The target is the NIF system FeS cluster assembly NifU N-terminal domain-containing protein.

Target sequence: MEEYSAKVMEHFFNPRNVGTMDDADGIGEVGNPRCGDIMRMYIKVKEDKITDIKFQTFGCGAAVATSSMVTEMVKGKDLDEALKITNKEVAEALDGLPPVKMHCSNLAEAGIKAAIDDYRKKNESKE

Starting minibinder sequence: GLSKEELVRLLQKLAFEVVSKADSDEEIYEYVRKLVEVVREMEPSASSKKIYFFLYRLLRDFSDDEEKVERIQEIVARYLKELQ

This is the structural model for those sequences.
């Protein structure tokens, strides 16, 4: 049986940065066909830094815990620095994840990338 | 009492057992009582709403049997109402 660490359970039970953001500068929505979950990420950006971030997911405990951890890790970072944070680093910060749950945790990484891509696309369209 | 690590291990053991071993409503009820007790020991200030959604996700992590999970979760809701 797969077993979540105490740190995963703490972030699963008390996730940071859960919610929506009405005035988001970028919104990313991604699905994970392997676990059927949807992840939505909302970011505020000022001077090329993520100044605030929120997420929503209806996914598994691993998806909740990894989103909680990675949103804490990217807050305050430049967009390019945020894009360098890997699913492996997030899992390590949580004292590991069951191997089968690594696919569910990819949602957070993809969600942040999608939100940043959304922000950048919107800024390219503006003069 | 039990450490946080021991409570987390017990919680996961109970979640696995209720989805895999409990058949009757009476058996499920006894597991639900224990699950809620462990969650409350881990997080004494947690609201019933928070406990409800946490257990729902946890049980889905241990079972693909959606009908079984929904049946257990109905008993979770009843038990949490009884505690009000």
């Amino acid at each position: 049986m797969e077993e979540y660490s105490a740190k995963v359970m703490e972030h699963f039970f008390n996730p940071r940065n859960v919610g929506t953001m009405d005035d988001a500068d970028g919104i990313g929505e991604v699905g994970n066909p392997r676990c059927g979950d949807i992840m939505r990420m909302y970011i505020k950006v000022k001077e090329d830094k993520i100044t605030d971030i929120k997420f929503q997911t209806f996914g598994c405990g691993a998806a909740v815990a990894t989103s909680s951890m990675v949103t804490e890790m990217v807050k305050g970072k430049d967009l390019d620095e945020a894009l360098k944070i890997t699913n492996k680093e997030v899992a390590e910060a949580l004292d590991g994840l069951p191997p089968v749950k690594m696919h569910c945790s990819n949602l957070a990484e993809a969600g942040i990338k999608a939100a940043i891509d959304d922000y950048r696309k919107k800024n390219e369209s503006k003069e | 009492g039990l450490s946080k690590e021991e409570l987390v291990r017990l919680l996961q053991k109970l979640a696995f057992e209720v989805v895999s071993k409990a058949d009757s409503d009476e058996e499920i009820y006894e597991y639900v009582r224990k699950l809620v007790e462990v969650v409350r020991e881990m997080e004494p200030s947690a609201s019933s709403k928070k406990i409800y959604f946490f257990l729902y996700r946890l049980l889905r992590d241990f079972s693909d049997d959606e009908e079984k999970v929904e049946r257990i979760q109905e008993i979770v809701a009843r038990y949490l109402k009884e505690l009000q």

Every structure and every verdict on binding here is computed, not measured.

## Step 1: E43V

Does E43V leave the binder's affinity intact?

No, predicted affinity drops, and the starting design stays. The binder's Glu43, in a loop, rests against target Phe13 and hydrogen-bonds to target Asn14. Valine keeps the contact with the ring, but its side chain cannot form a hydrogen bond. A purely hydrophobic group may be a poor neighbour for the Asn14 amide.

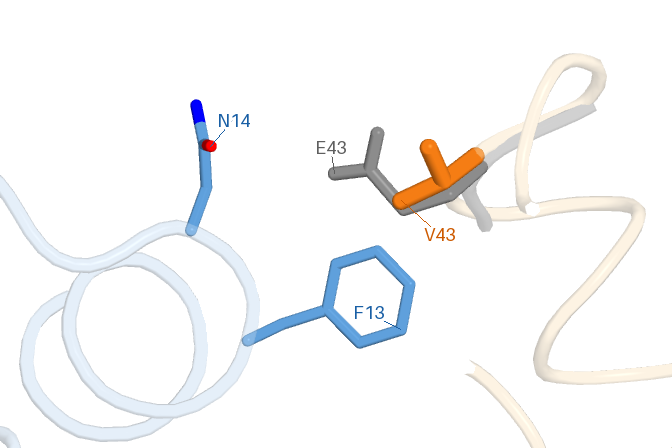
E43V beside target Phe13 and Asn14, with the old side chain in gray, the new one in orange and target residues in blue. In every panel, a dashed line is a polar contact in that particular model; only those that persist from model to model count as bonds in the text.

## Step 2: E43D/A46N/R57Q

Suppose E43D/A46N/R57Q is introduced. What happens to binding?

It probably weakens, so the set is discarded. In the binder's loop, Asp43 and Asn46 still touch target Phe13, but the shorter acid loses the hydrogen bond to target Asn14. On binder helix 3, Gln57 keeps arginine's contact with target Phe12 and its bond to the Gly59 backbone, while giving up Val64 and the Thr57 backbone. With three changes at once, none can take the blame alone.

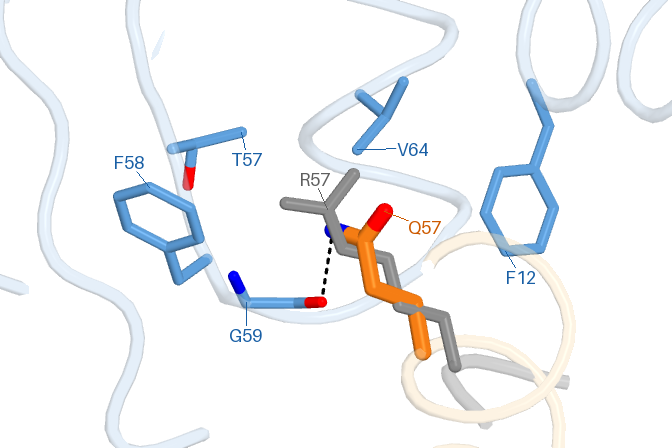
R57Q with target Phe12, Thr57, Gly59 and Val64.

## Step 3: F16L/F54I

Would F16L/F54I tighten or loosen the grip on the target?

Loosen it, by prediction, and neither substitution is kept. Position 16 on binder helix 1 has no lasting target contact with either residue. The binder's Phe54, on helix 3, lies against target Met9, Phe12 and Phe13, whereas isoleucine misses Met9. Other contacts shift too: binder Leu11 and Met42 reach Phe13, and binder Ala46 leaves it. The aromatic ring may fill this hydrophobic patch better, though F54I is not tested alone.

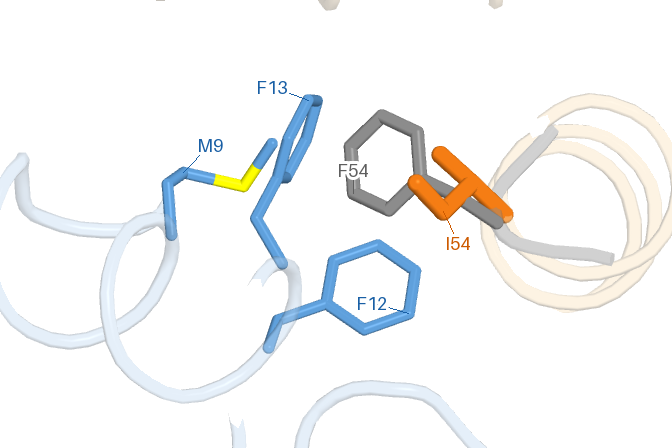
F54I with target Met9, Phe12 and Phe13.

## Step 4: K4Y

Does binding rise after K4Y?

Yes, it is predicted to rise, and this becomes the best design so far. Lys4, on binder helix 1, has no steady hold on the target, while tyrosine there lies against target Glu10. Lysine might seem the natural partner for a glutamate, but the broad, rigid ring probably offers a better surface to rest against.

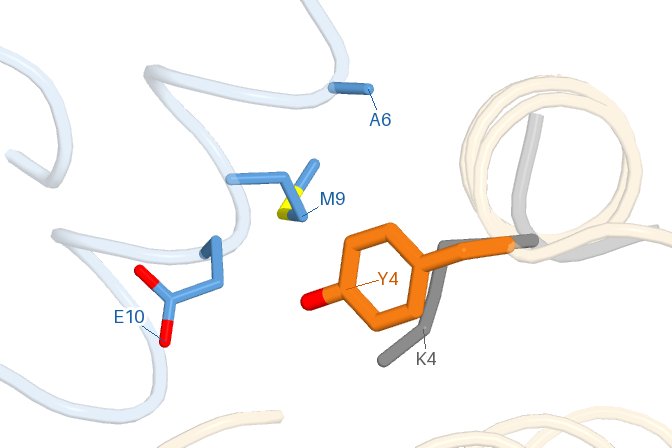
K4Y with target Ala6, Met9 and Glu10.

## Step 5: E5K/Q12M/F54Y

What does E5K/Q12M/F54Y do to binding?

It greatly weakens predicted binding, and the set is rejected. Beforehand, on binder helix 1, Glu5 grazes target Ala6, and Gln12 touches target Glu3, Tyr4 and Met9 while hydrogen-bonding to that tyrosine's backbone. Binder Phe54 sits on the hydrophobic patch.

The variant cannot be placed on the target with confidence, so its contacts are unknown. Methionine cannot reproduce glutamine's hydrogen bond, and tyrosine brings a hydroxyl to a nonpolar site. Either could matter, as could the charge reversal at position 5.

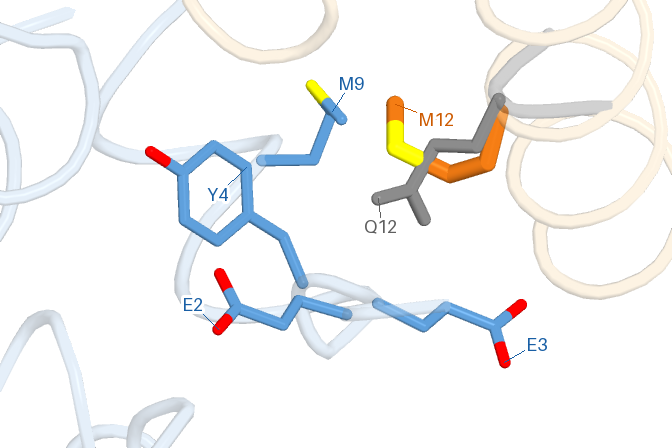
Q12M, with the variant laid onto the earlier design's pose, beside target Glu2, Glu3, Tyr4 and Met9.

## Step 6: R9K/R57Q/I75A

Is affinity unchanged by R9K/R57Q/I75A?

No, predicted affinity increases, and all three join K4Y in the best design so far. On binder helix 1, Lys9 only brushes target Glu3, as arginine does before it. Position 75, on helix 4, has no steady target contact either way. Binder Gln57 lets go of target Val64 but retains Phe12 and the bond to the Gly59 backbone.

Elsewhere, binder Lys50 moves its hydrogen bond from target Asn14 to the Phe13 backbone, and binder Glu43 comes near the like charge of target Glu10. These contacts do not explain the gain. R57Q also appears in the unsuccessful step 2, a reminder that a group's result says little about any one member.

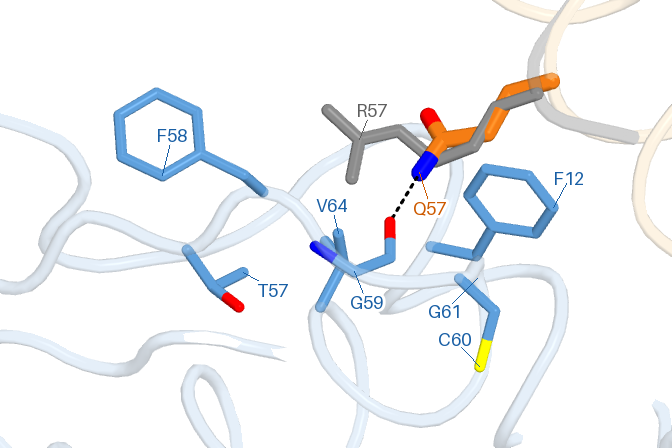
R57Q with target Phe12, Val64 and the stretch from Thr57 to Gly61.

## Step 7: V8A/V39A

Suppose the binder takes on V8A/V39A. How does binding respond?

It likely improves, and both substitutions are carried forward. On binder helix 1, Ala8 keeps valine's contact with target Met9 but not with Ala6. On helix 2, Ala39 still touches target Phe13. Binder Met42 now reaches that ring too, while binder Glu43 settles against target Asn14 and binder Lys50 returns its hydrogen bond there. Smaller side chains may let the helices seat more snugly, although the credit cannot be divided between the two.

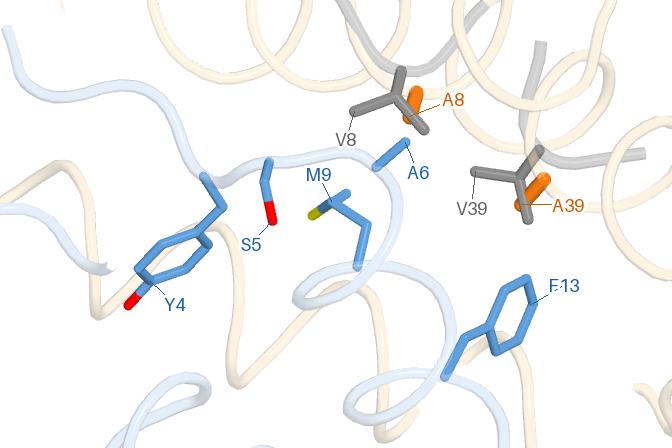
V8A/V39A with target Tyr4, Ser5, Ala6, Met9 and Phe13.

## Step 8: L35M/E43N

Would L35M/E43N make the grip tighter or looser?

Neither, the prediction suggests, so the step 7 design stays. Position 35, on binder helix 2, makes no regular target contact as leucine or methionine. Binder Asn43 stays on target Phe13 and loses both the packing and the hydrogen bond with Asn14, but it also removes a negative charge near target Glu10. The loss and the relief may cancel.

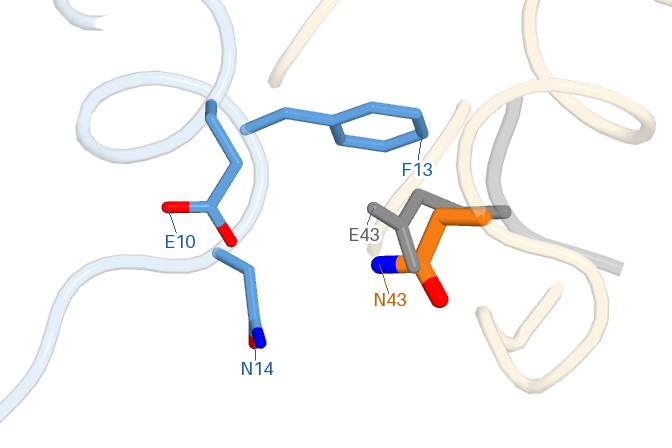
E43N with target Glu10, Phe13 and Asn14.

## Step 9: Y4V

Does binding go up with Y4V?

No, it is predicted to fall, and the binder keeps Tyr4. Valine loses the ring's contact with target Glu10 and finds no other partner. New contacts from binder Ala8 to target Ala6 and from binder Leu11 to target Met9 apparently do not compensate. Together with step 4, this suggests that tyrosine's reach and flat surface are useful here.

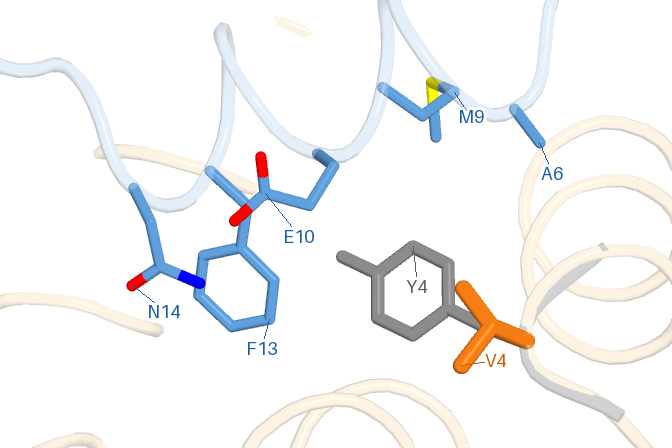
Y4V with target Ala6, Met9, Glu10, Phe13 and Asn14.

## Step 10: V38T

What effect does V38T have on binding?

It sharply weakens modelled binding, and valine is retained. Neither residue at this site on binder helix 2 has a steady target contact. Elsewhere, binder Glu43 stops packing against target Asn14 and binder Asp61 against target Cys60, while binder Ala8 gains target Ala6. These small shifts hardly account for so large a drop. Threonine resembles valine in shape but carries a hydroxyl, which might disturb the binder's own hydrophobic packing.

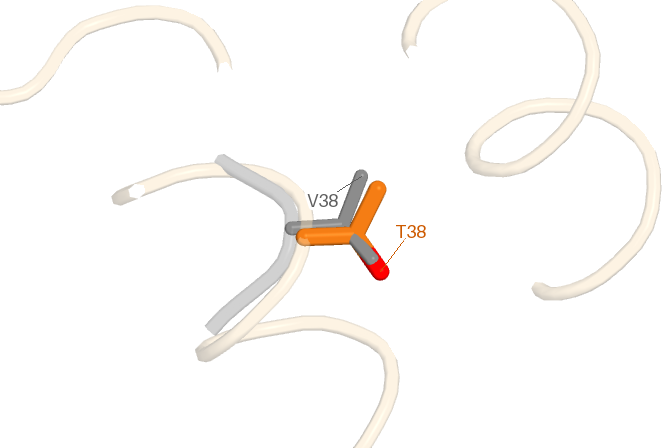
V38T, with no target residue close enough to be drawn.

## Step 11: E43N

Does E43N on its own leave affinity intact?

Yes, predicted affinity is about the same, and the substitution is not adopted. Binder Asn43 again keeps target Phe13, releases Asn14 and removes the like charge near Glu10. Binder Lys50 also loses its bond to Asn14, while binder Lys9 gains a salt bridge to target Glu3.

Asparagine and valine both forfeit the hydrogen bond from position 43, yet only valine is predicted to hurt. Polarity may therefore count for more than that bond, although the two are tested in different backgrounds.

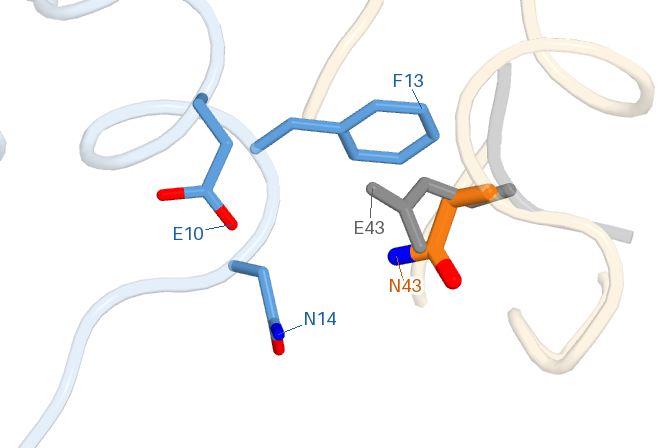
E43N beside target Glu10, Phe13 and Asn14.

## Step 12: Q12N/I51L/F54Y

Suppose Q12N/I51L/F54Y is made. What becomes of binding?

It is expected to weaken greatly, and the set is dropped. In the best design so far, binder Gln12 bonds to the backbone of target Tyr4. On binder helix 3, Ile51 skims target Phe13, and Phe54 rests on Phe12 and Phe13. No reliable placement emerges for the variant.

Asparagine may be too short for the backbone bond, or the added hydroxyl at 54 may fit poorly. Like step 5, this step alters positions 12 and 54 together, so their effects cannot be separated.

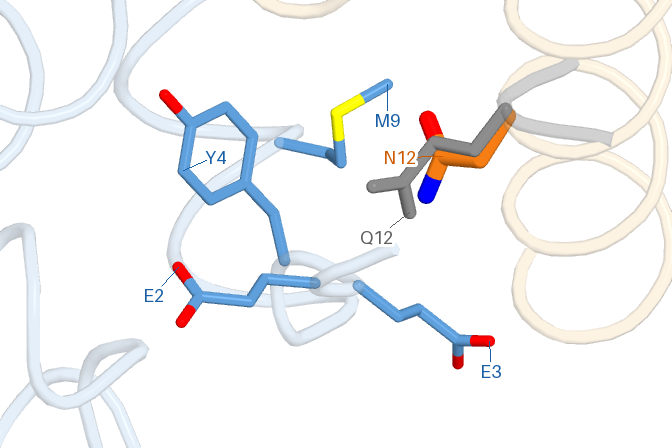
Q12N, with the variant laid onto the earlier design's pose, near target Glu2, Glu3, Tyr4 and Met9.

## Step 13: K9S/A39L/A46G

Would K9S/A39L/A46G tighten or loosen the binder's hold?

Likely neither, by prediction, and none of the three is kept. Binder Ser9 turns a glancing contact with target Glu3 into a hydrogen bond. Around target Phe13, binder Leu39 maintains contact, Gly46 only grazes the ring that alanine rests on, and Met42 loses touch. A gain at one part of the interface may offset looser packing at another.

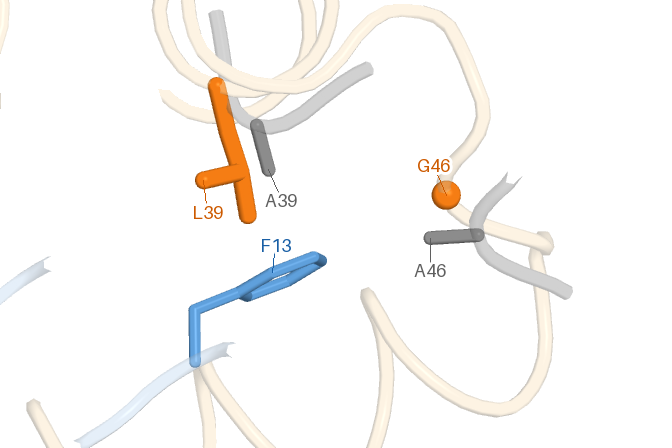
A39L/A46G around target Phe13.

## Step 14: E30S

Does binding increase after E30S?

No, computed binding stays flat, and Glu30 remains. Neither glutamate nor serine at this position on binder helix 2 engages the target consistently, so the lost charge probably matters little to the interface.

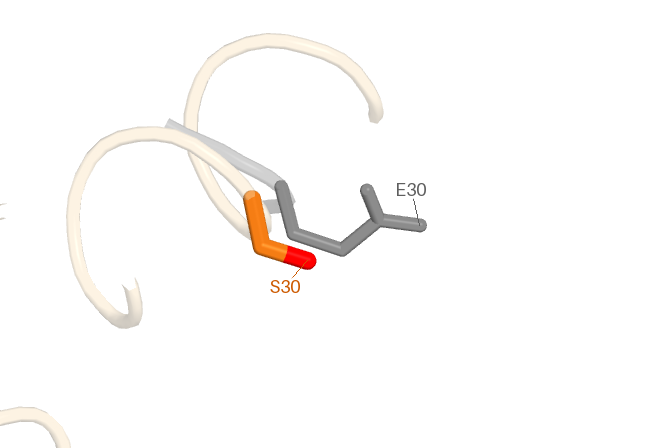
E30S, with no target residue near enough to show.

## Step 15: K34R

What does K34R do to binding?

Nothing notable; predicted binding holds steady, and Lys34 stays. This substitution on binder helix 2 preserves the positive charge, and neither side chain has a lasting partner on the target.

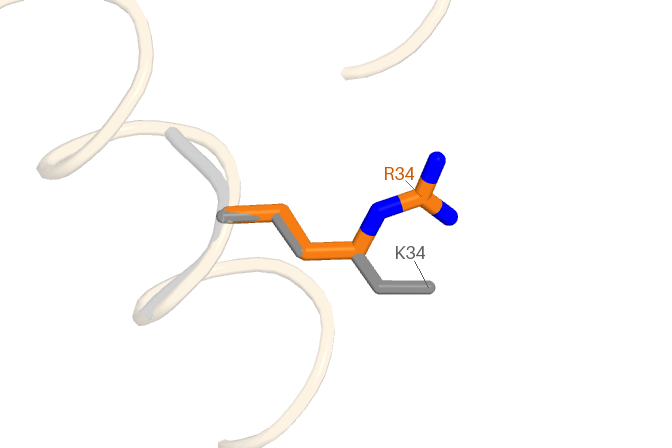
K34R, with no target residue within drawing range.

## Step 16: Y4V/E43R/K50E

Does Y4V/E43R/K50E leave affinity as it is?

No, predicted affinity drops, and the set is rejected. Binder Val4 again loses target Glu10. Binder Arg43 still touches target Phe13 and Asn14, but bonds to the Phe13 backbone instead of Asn14. On binder helix 3, Glu50 lacks lysine's hydrogen bond to Asn14 and scarcely reaches Phe13. Y4V is unfavorable by itself, so the parts played by the two charge reversals remain uncertain.

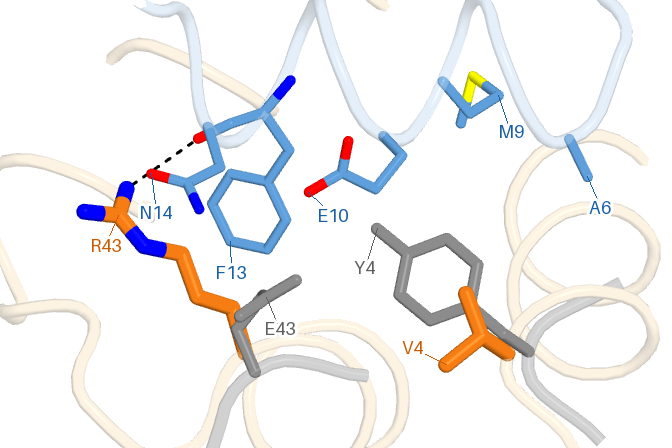
E43R and Y4V with target Ala6, Met9, Glu10, Phe13 and Asn14.

## The resulting design

The overall best is the step 7 design, carrying K4Y/V8A/R9K/V39A/R57Q/I75A. It is predicted to bind far better than the start, and its interface is modelled with confidence.

Final sequence: GLSYEELAKLLQKLAFEVVSKADSDEEIYEYVRKLVEVAREMEPSASSKKIYFFLYQLLRDFSDDEEKVERIQEAVARYLKELQ

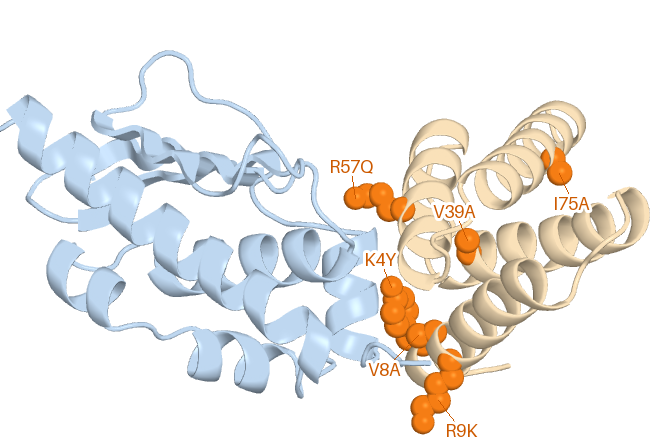
The whole final complex, with the target in pale blue, the binder in pale orange and side chains that differ from the start as orange spheres.

## What does this target want from a binder?

The predictions favor a largely hydrophobic surface over target Met9, Phe12 and Phe13. Binder Phe54, Leu58 and Met42 supply the bulk, with Ala8, Ala39 and Ala46 fitting around them. Alanines at 8 and 39 are favored as a pair over valines. The clearest single preference is for tyrosine at binder position 4, against target Glu10.

Polar side chains complete the favored interface. Binder Gln12 bonds to the backbone of target Tyr4, binder Gln57 to that of target Gly59, and binder Asp61 to target Tyr4 and the Gly61 backbone. Binder Glu43 and Lys50 meet target Asn14, though asparagine serves about as well at 43. The binder's aromatic Phe16 and Phe62 cover target Met1.

The predictions argue against valine at binder positions 4 and 43, and strongly against threonine at 38, even though that site has no steady contact with the target. They also favor leaving the binder's Gln12 and Phe54 alone, since every set that alters either fares worse, although neither is tested in isolation.